# Replacements in an antibody Fv against a 4Fe-4S ferredoxin-type protein

The target is a 4Fe-4S ferredoxin-type domain-containing protein from Bacillota.

Target sequence: MKLKIDLSQQCVGCRQCEATCSVVHSGAFSPWLSRVHIARNESTLECTPIICRHCKKALCAAACPVGAIQMSDAGALVVDPAVCIGCKACVEACPFHAMHFNEDDDCAFKCDLCGGKPQCALVCPAHVLVCEE

Starting Fv, numbered sequentially along each chain: VH: DVQLQESGPSLVKPSQTLSLTCSVTGDYDEEDDWSWIRKFPGNRLEYMGYVYEGEVIRYNPSLKSRISITRDTSKNQYYLDLNSVTTEDTATYYCANFQGDYWGQGTLVTVSA VL: DIVLTQSPATLSVTPGNSVSLSCRASQSVYRLLHWYQQKSHESPRLLIKYASTLESGIPSRFSGSGSGTDFTLSINSVETEDFGMYFCQQYSVQGSTFGGGTKLEIK

This is the structural model for those sequences.
Amino acid sequence: MKLKIDLSQQCVGCRQCEATCSVVHSGAFSPWLSRVHIARNESTLECTPIICRHCKKALCAAACPVGAIQMSDAGALVVDPAVCIGCKACVEACPFHAMHFNEDDDCAFKCDLCGGKPQCALVCPAHVLVCEE
Amino acid sequence: DVQLQESGPSLVKPSQTLSLTCSVTGDYDEEDDWSWIRKFPGNRLEYMGYVYEGEVIRYNPSLKSRISITRDTSKNQYYLDLNSVTTEDTATYYCANFQGDYWGQGTLVTVSA
Amino acid sequence: DIVLTQSPATLSVTPGNSVSLSCRASQSVYRLLHWYQQKSHESPRLLIKYASTLESGIPSRFSGSGSGTDFTLSINSVETEDFGMYFCQQYSVQGSTFGGGTKLEIK
């Protein structure tokens, strides 16, 4: 299972993926708690989703000194908040900028594929975010 | 098992482009992650560039204006092009996966008139 | 540019003794540091990945420690097959670099 960006489609910047992701994971409509973010180029107005790739040789997991980032049954790398010590090493290590940090909880967080059914792909009206087997 | 092998010319003239191919055989599942490294006379290793997850490309800044790293997924081949070579580019060239657990045997390239 | 400084440049040891090789980074690389062995006329061989994880097939007399900027490769009870060059390598979002190497030779 893999969450991808369909490069043949154009993101319209609606940010429904951000809203859905934050509600599903935090119970609130909080864009800064979304695990997907839309980057907008202010010069061209092009929009690009920023998503985790769930890398095979993940630098975020490798950088973690306490082993807080482990593979789930759904094939997603997930942060265990009970183990995380708030050091931000994983945030600095991700070349996709898809590792996030919650300052209120002193904990990193990232996409977990919603346990195997990515909700951001289901709500994307332009089908830019797609889920592949 | 998995084998990586570099191929290309062993002699290149100054100002020309050095072009190398890395061929992969065996049951290899890291096709999106590769790198090129070279070893100079005197046992100094230099990382030339890598591709991570098929998307992130990082070149050594000293080579950035001259280097290109590409692939042909249909042939399981990875390519290195180094433009405008000089005698200081004489080295043994290696391909490797990003993790560094698979290396080719290396190919010596001499740059001389 | 992250510079890796390896010391000593050459280390002479009698087989059976233990040694430690140093790699120091100019800025934090967290745990993203590898150790390689390279013998004459061979390709580099990965020994330790991510500062401290022993690669499969590498003898347990090799170990790695450290994080941030200071890293150590230790060889407990050096054997004759261990002589050669040792390199550290880091990789970060900025790119990758190698250290200058330590030559381990017989005393």

All structures and binding effects here are computed predictions, not measurements.

## Light-chain L32N

Applied to the starting Fv, our first incumbent, light-chain L32N is predicted to be severely detrimental to binding. The CDR-L1 leucine rests against target L59, A62 and A63, whereas the asparagine candidate cannot be placed reliably on the target. A polar amide probably suits that nonpolar patch poorly, and leucine stays.

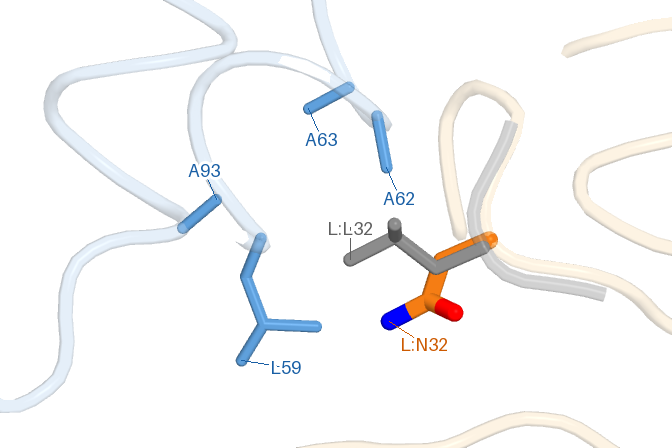
Light-chain L32N is overlaid on the incumbent's pose, with the old side chain gray, the new one orange, and target L59, A62, A63 and A93 blue. These views use one predicted model apiece and draw its polar contacts as dashes; the discussion ignores those that don't recur across predictions.

## Heavy-chain E53K

With heavy-chain E53K, predicted binding deteriorates relative to the incumbent. The CDR-H2 glutamate touches target C55 and F96 and hydrogen-bonds to the backbone of target K56. Lysine finds no lasting partner, the pose shifts, and neighboring heavy-chain Y52 loses contacts too. A positive charge may be unwelcome along this basic stretch of the target, so glutamate remains.

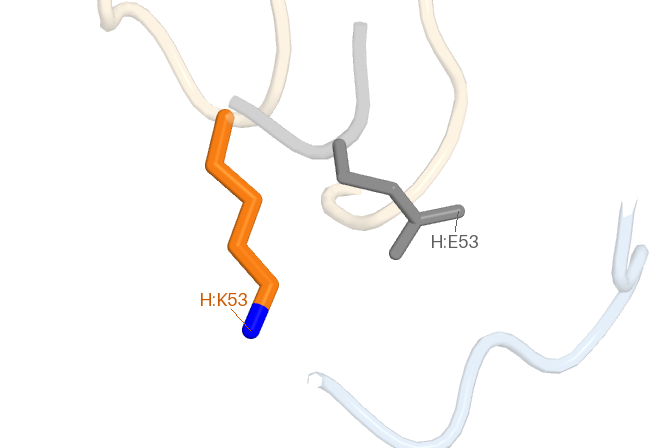
Heavy-chain E53K is shown with the old binder overlaid on the new pose and no target residue near enough to draw.

## Heavy-chain F98W

Heavy-chain F98W is worth a look because it impairs modelled binding. Both rings reach target L59 from CDR-H3, but with tryptophan the surrounding contacts rearrange. The light chain gains some and loses another, while heavy-chain E30 gives up its salt bridge to target K57. The larger ring may nudge the interface out of register. Phenylalanine is retained.

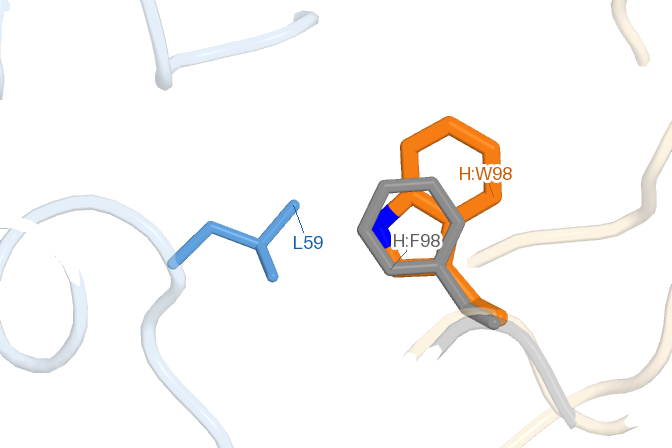
Heavy-chain F98W appears beside target L59, with the old binder overlaid on the new pose.

## Heavy-chain D33F

The heavy-chain D33F candidate is predicted to bind far better. Aspartate at this CDR-H1 position has no stable contact, while phenylalanine settles against target C55, L59, P95 and F96. Covering that hydrophobic patch with a ring probably explains the gain.

The pose also shifts. Heavy-chain Y52 loses its hydrogen bonds to the target backbone, and the salt bridge from heavy-chain E30 to target K57 gives way to one from heavy-chain E31 to target K2. This candidate becomes the incumbent.

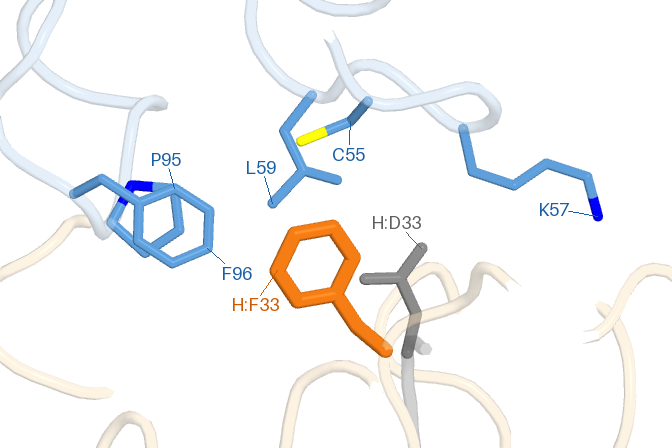
Heavy-chain D33F appears with target C55, K57, L59, P95 and F96, the old binder overlaid on the new pose.

## Light-chain S92D

For light-chain S92D, the affinity prediction points down. The CDR-L3 serine lies against target E92, and aspartate puts a second negative charge beside that glutamate. Repulsion is the likely cost, and the incumbent keeps its serine.

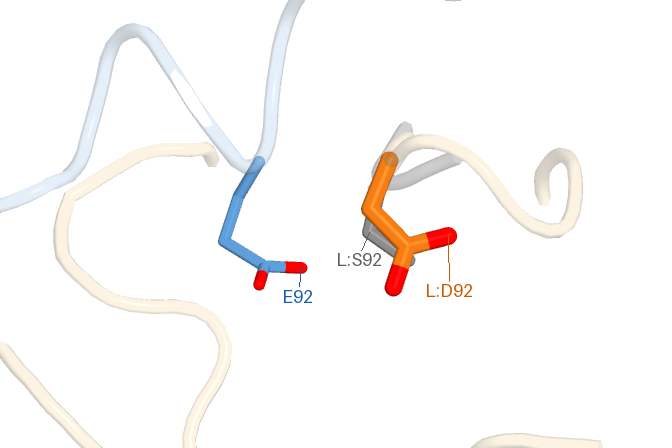
Light-chain S92D is shown beside target E92.

## Heavy-chain Y52D

When heavy-chain Y52D is tried, computed binding drops sharply. The CDR-H2 tyrosine leans on target C55 and F96. Aspartate still touches F96 and gains a salt bridge to target R53, but both it and heavy-chain F33 lose target C55. Heavy-chain D29 and D32 also stop packing against target K57. The new charge pair apparently cannot repay the lost packing, so tyrosine stays.

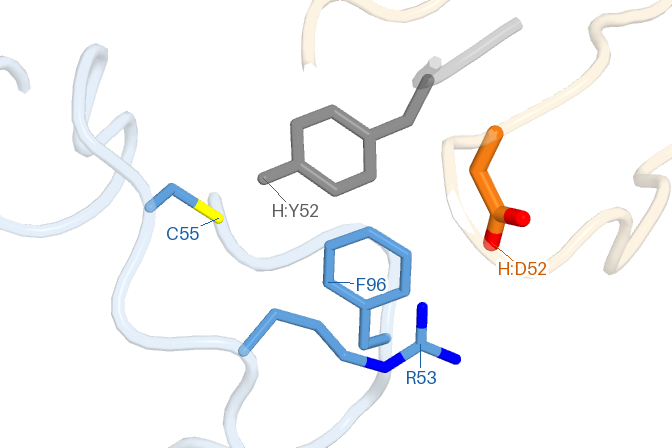
Heavy-chain Y52D is shown with target R53, C55 and F96.

## Light-chain L32Y

Applied to the incumbent, light-chain L32Y is predicted to harm binding greatly. In the current pose, leucine sits against target E92 and A93; with tyrosine, no dependable arrangement of the complex emerges. The ring may be too bulky. Together with the asparagine result, this suggests a need for a moderately sized nonpolar side chain, and leucine is kept.

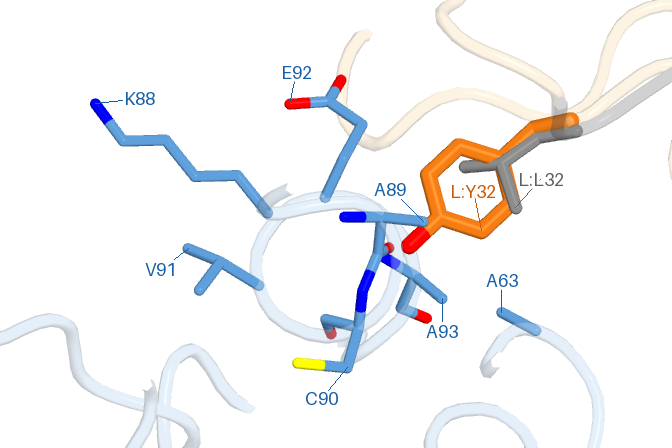
Light-chain L32Y is overlaid on the incumbent's pose near target A63 and K88 through A93.

## Heavy-chain I57S

Relative to the incumbent, heavy-chain I57S makes predicted binding deteriorate steeply. Isoleucine reaches from CDR-H2 to target P95 and F96, while serine holds no consistent contact. Heavy-chain V56 picks up target F96, but heavy-chain F33 loses target C55. The small polar side chain probably leaves the hydrophobic patch partly uncovered, and the replacement is discarded.

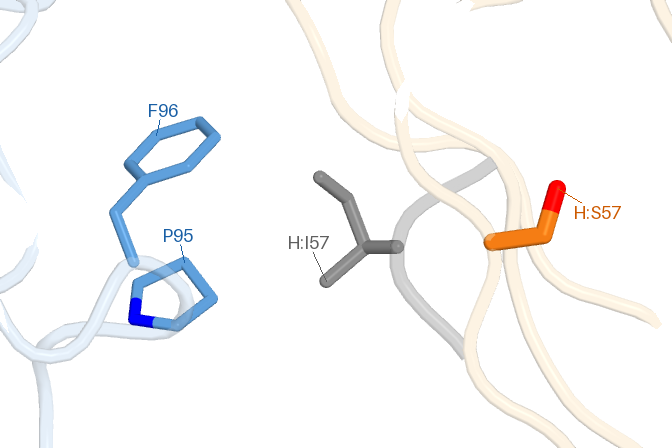
Heavy-chain I57S is shown with target P95 and F96.

## Light-chain V93N

Light-chain V93N deserves attention because it improves modelled binding. The CDR-L3 valine touches target E92 and H97 and shares a backbone-to-backbone hydrogen bond with E92. Asparagine preserves these contacts, packs against target C94, and adds hydrogen bonds to the backbone of target V91, E92 and C94. Its amide plausibly satisfies backbone groups that valine's side chain cannot.

Elsewhere, light-chain Q94 gains a hydrogen bond to target E92 and heavy-chain Y50 meets target P95, although heavy-chain E31 loses its salt bridge to target K2. The incumbent now carries light-chain V93N alongside heavy-chain D33F.

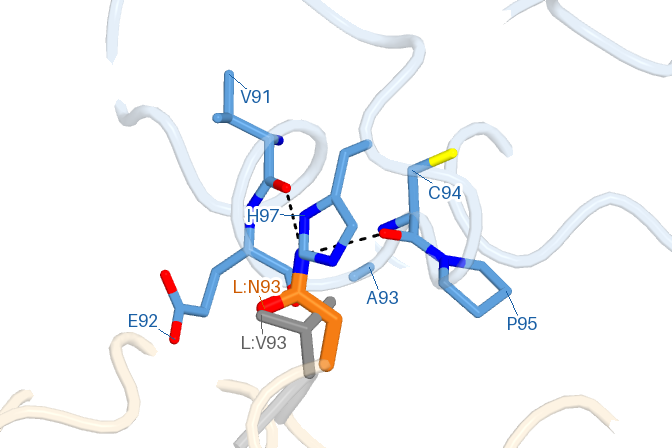
Light-chain V93N is shown with target V91 through P95 and H97.

## Heavy-chain F33P

For the heavy-chain F33P candidate, the interface is expected to bind far worse. Phenylalanine spans target C55, L59, P95 and F96, whereas proline only grazes the last two. Besides giving up that coverage, proline may constrain the loop backbone unfavorably. The incumbent stands.

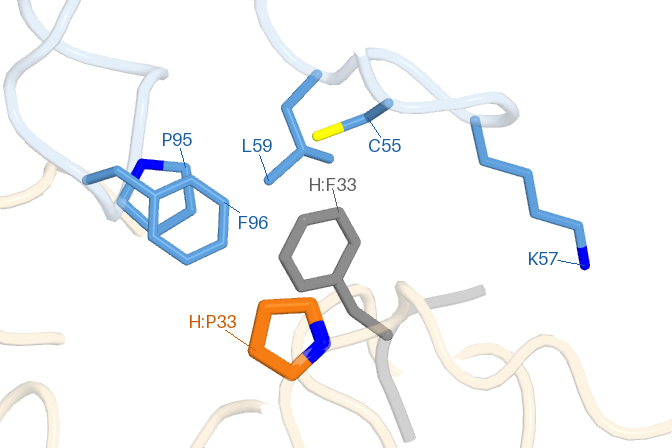
Heavy-chain F33P is shown with target C55, K57, L59, P95 and F96.

## Heavy-chain F33D

For heavy-chain F33D, predicted affinity goes down. Restoring the starting aspartate removes this position's contacts with target C55, L59, P95 and F96, and light-chain N93 stops packing against target C94. The reversal supports the idea that the ring's hydrophobic coverage matters, so phenylalanine remains.

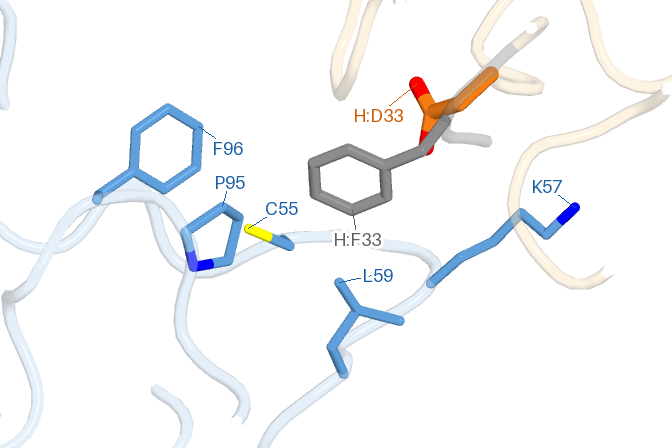
Heavy-chain F33D is shown with target C55, K57, L59, P95 and F96.

## Heavy-chain F98Y

When heavy-chain F98Y is tried, computed binding holds roughly steady. Tyrosine meets target L59 as phenylalanine does. Heavy-chain E31 regains its salt bridge to target K2 and light-chain S92 hydrogen-bonds to target E92, without clear benefit. An added hydroxyl seems easier to accommodate than tryptophan's second ring, though that was tested in an earlier pose. The incumbent is unchanged.

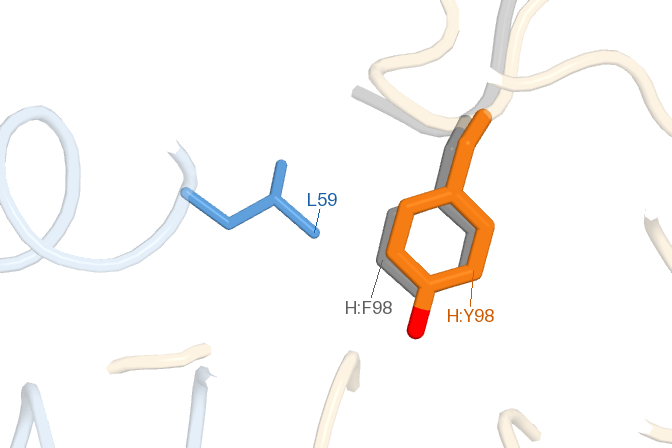
Heavy-chain F98Y is shown beside target L59.

## Light-chain Y91G

Applied to the incumbent, light-chain Y91G is predicted to benefit binding. This CDR-L3 tyrosine touches target L59 in the starting design but has no persistent target contact by now, and glycine has none either. The salt bridge from heavy-chain E31 to target K2 returns, yet it also returns with heavy-chain F98Y to no clear advantage. The contacts therefore leave the gain unexplained. This candidate becomes the incumbent.

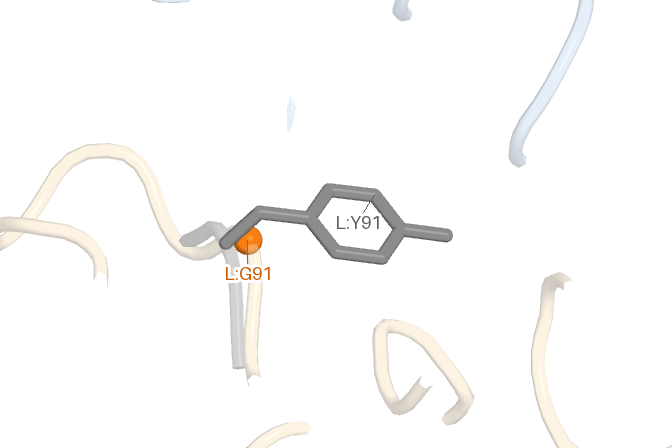
Light-chain Y91G is shown with no target residue near enough to draw.

## Heavy-chain Y52F

With heavy-chain Y52F, predicted binding stays about level with the incumbent. Phenylalanine keeps tyrosine's contacts with target C55 and F96 but loses target R53, while heavy-chain E31 gains a hydrogen bond to the backbone of target K56. Set beside the aspartate result, this suggests that the ring matters much more than its hydroxyl. Tyrosine is retained.

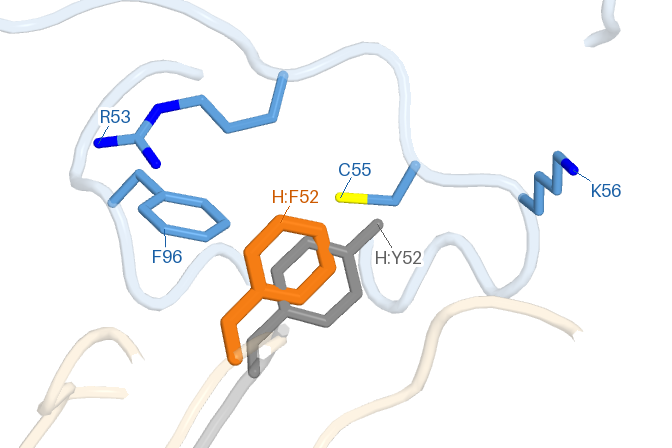
Heavy-chain Y52F is shown with target R53, C55, K56 and F96.

## Heavy-chain D33F with light-chain Y91G and V93N

The best design overall carries these three replacements. It is predicted to bind far better than the starting Fv, and its interface is modelled with confidence.

Final sequence: VH: DVQLQESGPSLVKPSQTLSLTCSVTGDYDEEDFWSWIRKFPGNRLEYMGYVYEGEVIRYNPSLKSRISITRDTSKNQYYLDLNSVTTEDTATYYCANFQGDYWGQGTLVTVSA VL: DIVLTQSPATLSVTPGNSVSLSCRASQSVYRLLHWYQQKSHESPRLLIKYASTLESGIPSRFSGSGSGTDFTLSINSVETEDFGMYFCQQGSNQGSTFGGGTKLEIK

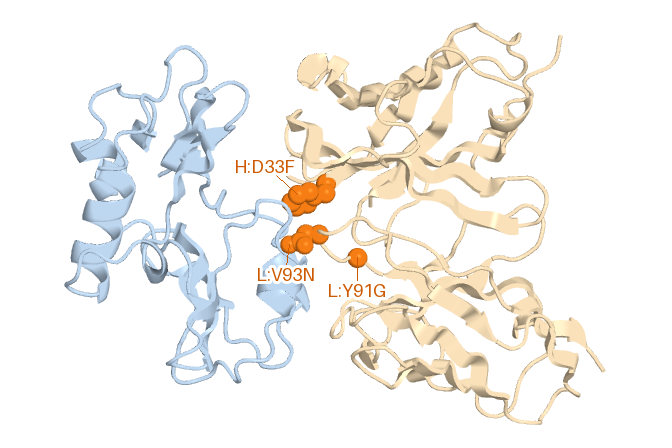
The whole final complex shows the target in pale blue and the binder in pale orange, with side chains that differ from the start as orange spheres.

## What this target wants from a binder

The predictions favor hydrophobic coverage of target C55, L59, P95 and F96. On the heavy chain, that means phenylalanine at 33, isoleucine at 57, and phenylalanine or tyrosine at 52 and 98. Around this core, acidic heavy-chain E31, D32 and E55 pair with target K2, K57 and R53, respectively.

On the light chain, they favor leucine at 32 and asparagine at 93, whose amide can hydrogen-bond to the target backbone. Glycine is preferred to tyrosine at light-chain 91, for unclear reasons.

They disfavor shrinking the hydrophobic core residues to aspartate, serine or proline where tried, even in exchange for a salt bridge. They also argue against tryptophan at heavy-chain 98, lysine at heavy-chain 53, asparagine or tyrosine at light-chain 32, and a negative charge at light-chain 92 beside target E92.